Side-chain changes in a minibinder against a Naviculales protein

The target is an NADH:ubiquinone oxidoreductase intermediate-associated protein 30 domain-containing protein from Naviculales, possibly just one domain of it: MKAITLALLSWNLWLAPNTVVADGTEIVLESFDDPVHHWKQMNDPVMGGRSTGSFQINDGVGYFEGQVVDVPFLHAPGFIQVRTVDRHVFPDVSTCSGLQLTLRAHVPYTGYRVSFGQAHAPGGKRYAYGYKATLENVPVGEFGTVNVPFTDFTDFWDDATGDPIRTCQENDLYCPDELTLRNMMTLALWGEGVAGTVSLQVQSIVAVGCSAGNE

The starting binder is a 72-residue helical minibinder: SAEEWLAKKIKEIYKIKARIDELEAEYAKTGSQEVKQQIDRLWKKLVRLAKQYSLQKFDLELEQEERQKKQQ

Predicted starting complex, target first:
């Protein structure tokens, strides 16, 4: 390919001319007005789970909709998830400080999570699906941003609830490691640990606070 | 393999549920707090294993879909 389309892929800066760089650069992981990954929605399918959901992209917005309900067999809430399934590696975000999601919820719900990992693998001792954080302060009704520093993520969380067992702030061992941040394979959104209505509309997921990348 | 892991895991899940049922019967007879604590620990394990099973089963289904697309 002789053409250099690099300016377009540094992102739609051409479409937002007054957004001058603050500290650090940004790396788009997904923008639903130009999606690059394939997302697939999954419910809790076993043990009589009744949670339901869907994911659809319309007019530049990803719509993650559904219901998390208790699973009678387990006496605990089920879950719903949407995640990337195309196995294309995301850009290297190891120089970045965290994620910024531009989104809104239709109704309040406290069970939203975000996670990322290096590979699609069965559960390991520190959970094969990688690092997870709870989304705090998700705006209701109006689009806004939620910032999730990488220090809010842990790979030692409770499969039953999605809550951290140990945190990155307690010990660097539980923080996203550089290998995973250089080689992200999966990105996922969850409704988990809390029964209720999931209605999340996502415009973009961006890594922020990234170094200029000279080294 | 993923199929072997899933087969082993679903058997383990149902064994734990059966054990919980036995312990609930014992708790109903005795009121033992030790038995209640065993029940609680097994419930947590059961939920954990069921979620791991579901996630791994999802991955296997994706792999099978990709394999079938290549055969067409």
């Amino acid at each position: 390919m002789k053409a250099i389309t690099l300016a377009l892929l540094s992102w739609n800066l051409w479409l937002a001319p007054n957004t001058v760089v603050a500290d650090g650069t940004e790396i788009v992981l997904e923008s639903f007005d130009d999606p690059v990954h394939h997302w697939k929605q999954m419910n809790d399918p076993v043990m009589g789970g009744r949670s339901t959901g869907s994911f659809q992209i319309n007019d530049g917005v990803g719509y993650f909709e559904g219901q998390v309900v208790d699973v009678p067999f387990l006496h605990a809430p089920g879950f719903i998830q949407v995640r990337t399934v195309d196995r294309h590696v995301f850009p290297d975000v190891s120089t970045c400080s965290g994620l910024q999601l531009t989104l809104r919820a239709h109704v309040p719900y406290t069970g939203y999570r975000v996670s990322f990992g290096q590979a699609h693998a069965p559960g390991g001792k520190r959970y094969a699906y990688g690092y997870k954080a709870t989304l705090e302060n998700v705006p209701v009704g109006e689009f806004g941003t939620v910032n999730v520093p990488f220090t809010d993520f842990t790979d030692f969380w409770d499969d039953a609830t999605g809550d951290p067992i140990r945190t990155c702030q307690e010990n660097d061992l539980y923080c996203p490691d550089e290998l995973t941040l250089r080689n992200m394979m999966t990105l996922a959104l969850w409704g988990e640990g809390v029964a209720g209505t999931v209605s999340l509309q996502v415009q973009s997921i961006v890594a922020v606070g990234c170094s200029a990348g000279n080294e | 393999s993923a199929e072997e892991w899933l087969a082993k895991k679903i058997k383990e899940i149902y064994k734990i549920k059966a054990r919980i049922d036995e312990l609930e019967a014992e708790y109903a007879k005795t009121g033992s707090q030790e038995v209640k604590q065993q029940i609680d620990r097994l419930w947590k394990k059961l939920v954990r294993l069921a979620k791991q099973y579901s996630l791994q089963k999802f991955d296997l289904e994706l792999e099978q879909e990709e394999r079938q697309k290549k055969q067409q």

The site is built mostly from target loops and strands. At one end, Met47, Phe73 and Leu74 meet both the first and second helices of the binder. The second helix continues across Asp44, Phe79, Asp159 and Trp190 toward Lys40 and Arg83. All structures and binding changes here come from a computational model of the interface, and none is measured. Each step is compared with the reference, the best design up to that point.

Step 1 is p.Trp43Tyr. The binder's Trp43 lies against target Phe73, Leu74 and His75. After this mutation, the binder is predicted to bind much more tightly, and the variant becomes the reference. Tyrosine keeps Leu74 and His75 and hydrogen-bonds to the latter, while binder Ile13 picks up Phe73. The smaller ring may fit better, though the hydrogen bond does not persist in later models.

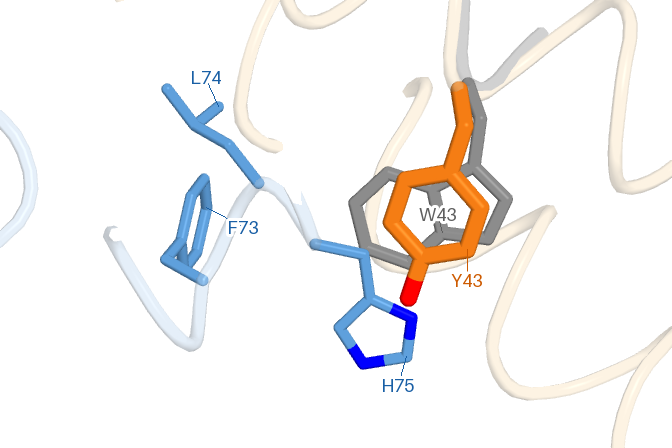
The p.Trp43Tyr mutation beside Phe73, Leu74 and His75, with the old side chain gray, the new one orange and target residues blue. Here and below, any dashes link polar atoms that lie close in one sampled model; the discussion ignores those that don't recur across predictions.

Step 2 is p.Glu63Thr, at a glutamate that only grazes target Arg87. Predicted affinity is maintained, and the reference stays. Threonine makes no lasting contact, so the glancing charge pair probably contributes little.

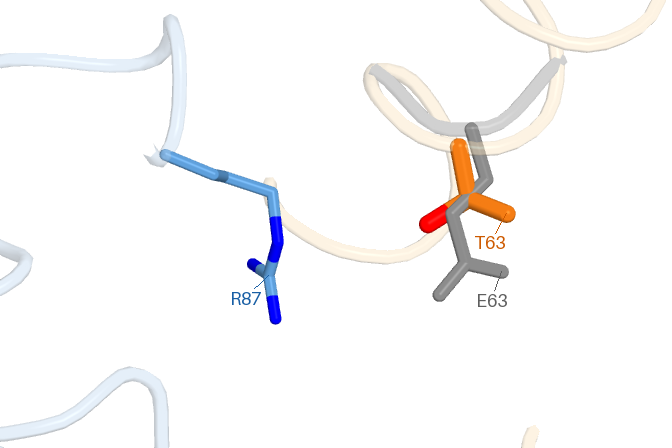
The p.Glu63Thr mutation with target Arg87.

Step 3 is p.Phe58Ile. The binder's Phe58 rests on target Lys40, Met42 and Arg83. The modelled hold on the target tightens, and the mutation is carried forward. Isoleucine keeps Met42 but turns to Pro45 and Phe79, nonpolar partners that suit a branched hydrocarbon. Binder Ser54 and Lys57 also reach Pro45, and Leu62 reaches Met42. Closer seating here seems to outweigh the contacts that binder Ile10 and Ile13 lose with Met47, and Tyr53 with Val46.

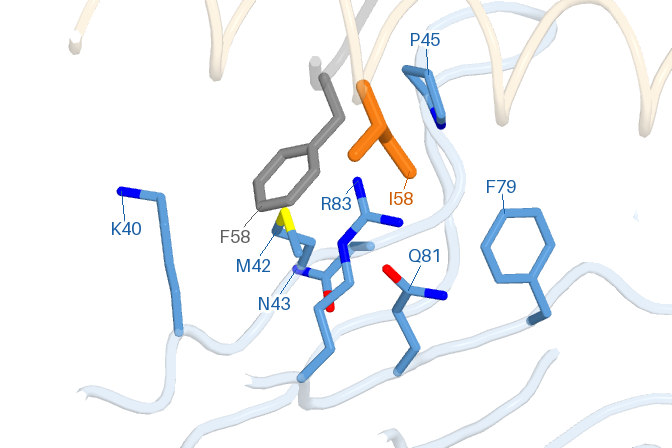
The p.Phe58Ile mutation among target Lys40, Met42, Pro45, Phe79 and Arg83.

Step 4 is p.Ser54Ala. The binder's serine hydrogen-bonds to target Asp44 and sits against Pro45 and Phe79. The computed effect on binding is detrimental, so serine stays. Alanine keeps both nonpolar contacts and adds target Val46, but has no hydroxyl to offer Asp44. That missing bond is the likely cost.

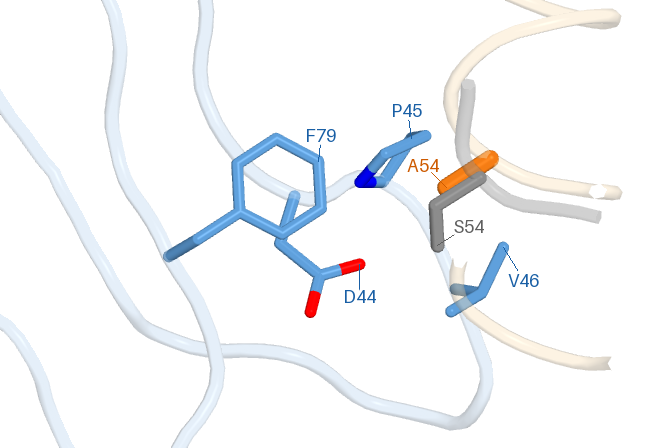
The p.Ser54Ala mutation near target Asp44, Pro45, Val46 and Phe79.

Step 5 is p.Ile58Val, where isoleucine touches target Met42, Pro45 and Phe79. The prediction flags this variant as far looser than the reference, and it is dropped. Valine, one carbon shorter, no longer reaches Phe79. Phenylalanine also misses that ring, which suggests that the position needs the right reach and shape as well as hydrophobicity.

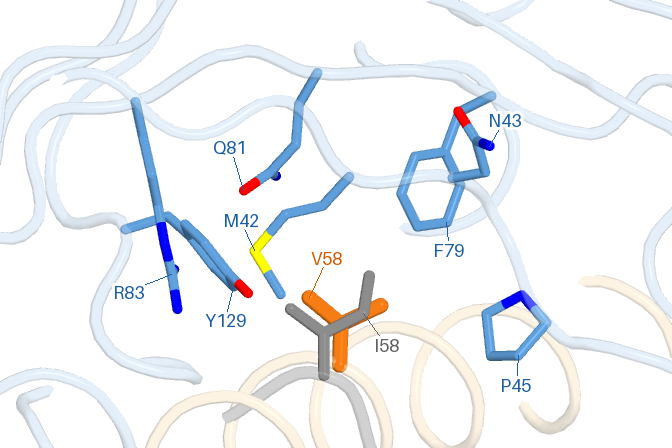
The p.Ile58Val mutation with target Met42, Pro45 and Phe79.

Step 6 is p.Lys17Gln, in the first helix, where lysine leans on target Phe73. The binder is expected to bind as before, and lysine is retained. Glutamine touches the same ring, so the contact probably depends on the side chain's carbon stem more than its charge.

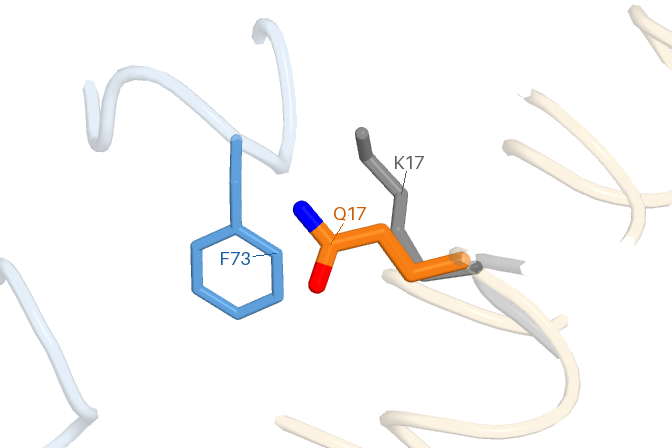
The p.Lys17Gln mutation beside target Phe73.

Step 7 is p.Tyr43Thr. The binder's tyrosine covers target Leu74 and His75. Predicted affinity falls sharply, and tyrosine stays. Threonine merely brushes Leu74. Lost coverage is one candidate explanation, but the mutation also puts a beta-branched residue into a helix, and this step cannot separate the two.

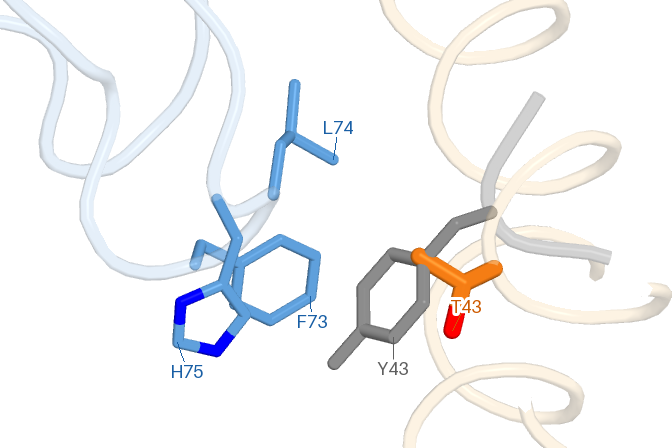
The p.Tyr43Thr mutation near target Phe73, Leu74 and His75.

Step 8 is p.Leu55Phe. In the reference, this leucine contacts target Phe79 and Trp190. The modelled grip tightens, and the variant becomes the new reference. Phenylalanine keeps both partners and adds Tyr129, Trp157 and Asp159, plausibly filling an aromatic pocket more completely. Binder Lys51 rearranges too, trading its salt bridge with target Glu192 for one with Asp44, and its backbone hydrogen bond at Asp159 for one at Pro77.

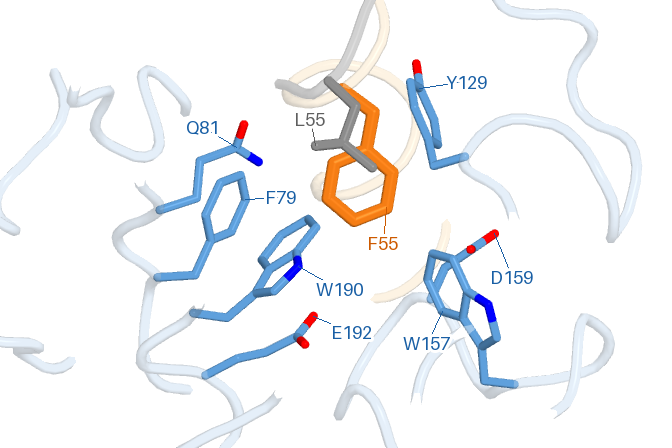
The p.Leu55Phe mutation among target Phe79, Tyr129, Trp157, Asp159 and Trp190.

Step 9 is p.Gln56Gly, at a glutamine that touches target Pro122. The computed effect is neutral, and the reference is unchanged. Glycine has no side chain and gives up the contact, which therefore appears dispensable.

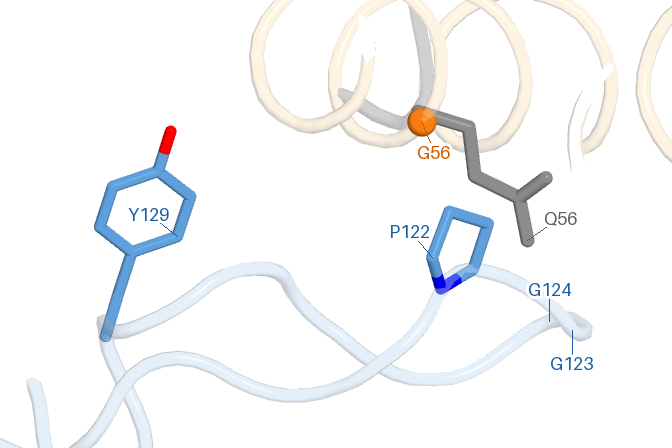
The p.Gln56Gly mutation by target Pro122, Gly123, Gly124 and Tyr129.

Step 10 is p.Lys57Tyr. The binder's Lys57 lies along target Pro45. The variant is predicted to be indistinguishable from the reference and is not kept. Tyrosine meets the same proline and finds no further partner. Aromatic rings often stack well on proline, but here the lysine stem seems to serve equally well.

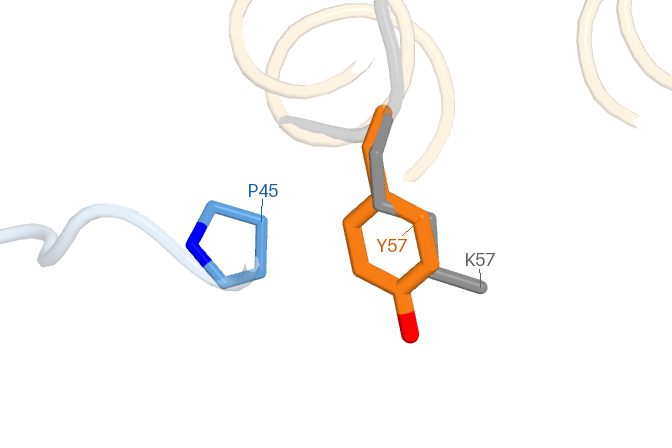
The p.Lys57Tyr mutation beside target Pro45.

Step 11 is p.Ser54Tyr, returning to the serine that bonds to target Asp44 next to Pro45 and Phe79. The binder is predicted to bind much more loosely, so serine remains. Tyrosine hydrogen-bonds to the backbone of target Asn43 and only presses against Asp44. The binder shifts position, and its Lys51 loses the links to Asp44 and Pro77. The ring is probably too bulky, and like alanine it gives up the hydrogen bond to Asp44.

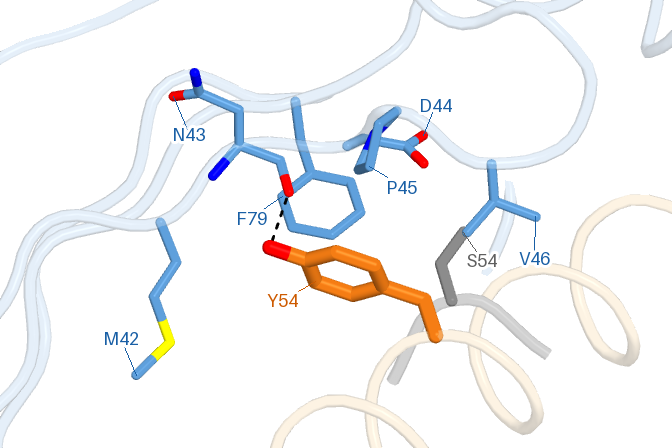
The p.Ser54Tyr mutation among target Asn43, Asp44, Pro45 and Phe79.

Step 12 is p.Leu46Tyr. The binder's leucine nestles against target Phe73 and Leu74. Computed affinity decreases steeply, and leucine is kept. Tyrosine retains both partners and even hydrogen-bonds to the Phe73 backbone, but binder Ile13 loses Phe73 and Tyr53 loses target Val46. The larger ring may crowd the spot where both helices meet the target, at a cost the new bond does not repay.

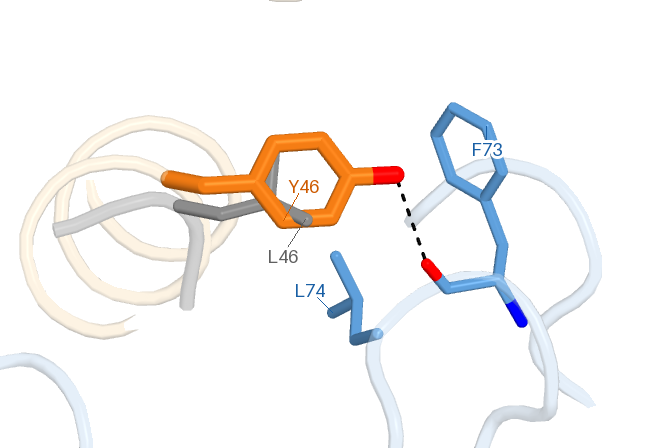
The p.Leu46Tyr mutation with target Phe73 and Leu74.

Step 13 is p.Tyr43Asn, again replacing the ring that lies on target Leu74 and His75. The modelled hold is essentially unchanged, and the reference stands. Yet asparagine makes no persistent target contact, so lost coverage alone cannot account for the threonine result. Tryptophan's bulk and threonine's branching may each be a liability, but the contacts do not explain the pattern at this position.

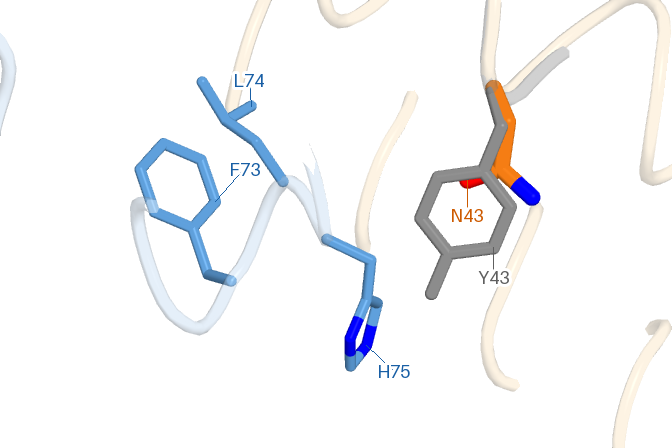
The p.Tyr43Asn mutation near target Phe73, Leu74 and His75.

Step 14 is p.Asp59Phe. The binder's aspartate forms a salt bridge with target Arg83. The predicted effect on binding is neutral, and aspartate stays. Phenylalanine settles on target Ala121 and Pro122 instead, while binder Glu61 gains a salt bridge with Lys40 and Leu62 reaches Arg83. These gains may offset the lost pair, or that pair may matter little.

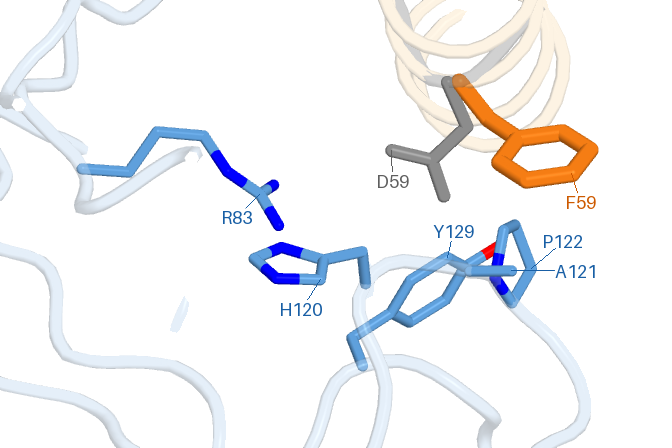
The p.Asp59Phe mutation with target Arg83, Ala121 and Pro122.

Step 15 is p.Lys57Arg, at the lysine alongside target Pro45. The model flags it as probably no different from the reference, and it is not adopted. Arginine makes the same contact. As with tyrosine, the likely reading is that any of these side chains offers enough surface for the proline.

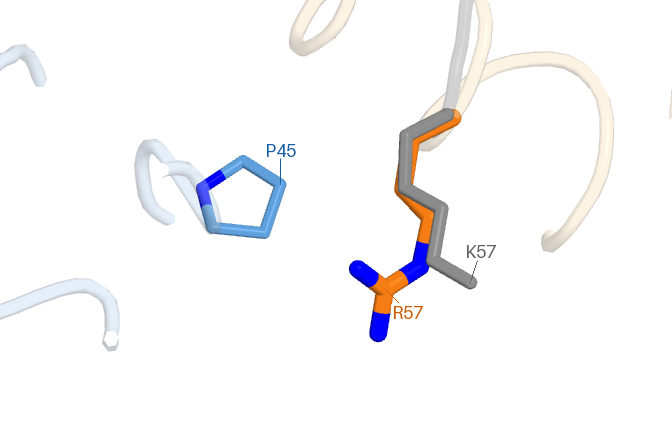
The p.Lys57Arg mutation beside target Pro45.

The best design overall is p.Trp43Tyr/p.Leu55Phe/p.Phe58Ile. It is predicted to bind far better than the start, and its interface is modelled with confidence. Its sequence is: SAEEWLAKKIKEIYKIKARIDELEAEYAKTGSQEVKQQIDRLYKKLVRLAKQYSFQKIDLELEQEERQKKQQ

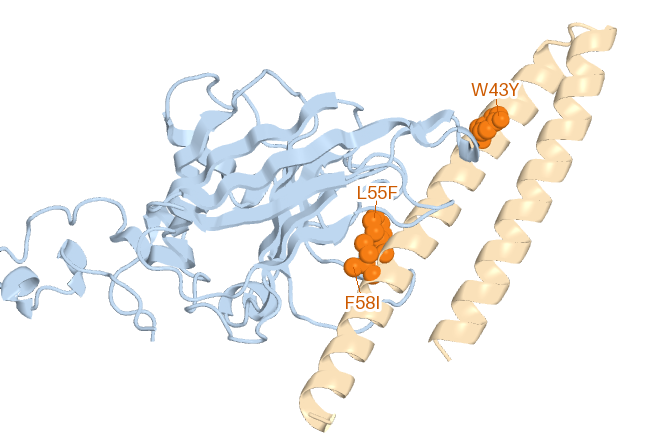
The whole final complex, with the target pale blue, the binder pale orange and the side chains that differ from the start as orange spheres.

For this target, the predictions favor a closely fitted core at binder positions 54, 55 and 58, all touching target Phe79. Position 54 wants a small hydrogen-bond donor, serine, for target Asp44. Position 55 prefers phenylalanine in the pocket lined by target Tyr129, Trp157 and Trp190. Position 58 does best with isoleucine, spanning target Met42, Pro45 and Phe79. Binder Lys51 adds polar links beside this core, though it is never mutated.

At the patch around target Phe73 and Leu74, the predictions favor leucine at binder position 46 and tyrosine at 43, where asparagine does about as well. Binder positions 17, 56, 57, 59 and 63 tolerate the replacements tried, with no predicted gain. The choices to avoid are tryptophan or threonine at 43, tyrosine at 46, alanine or tyrosine at 54, and valine or phenylalanine at 58.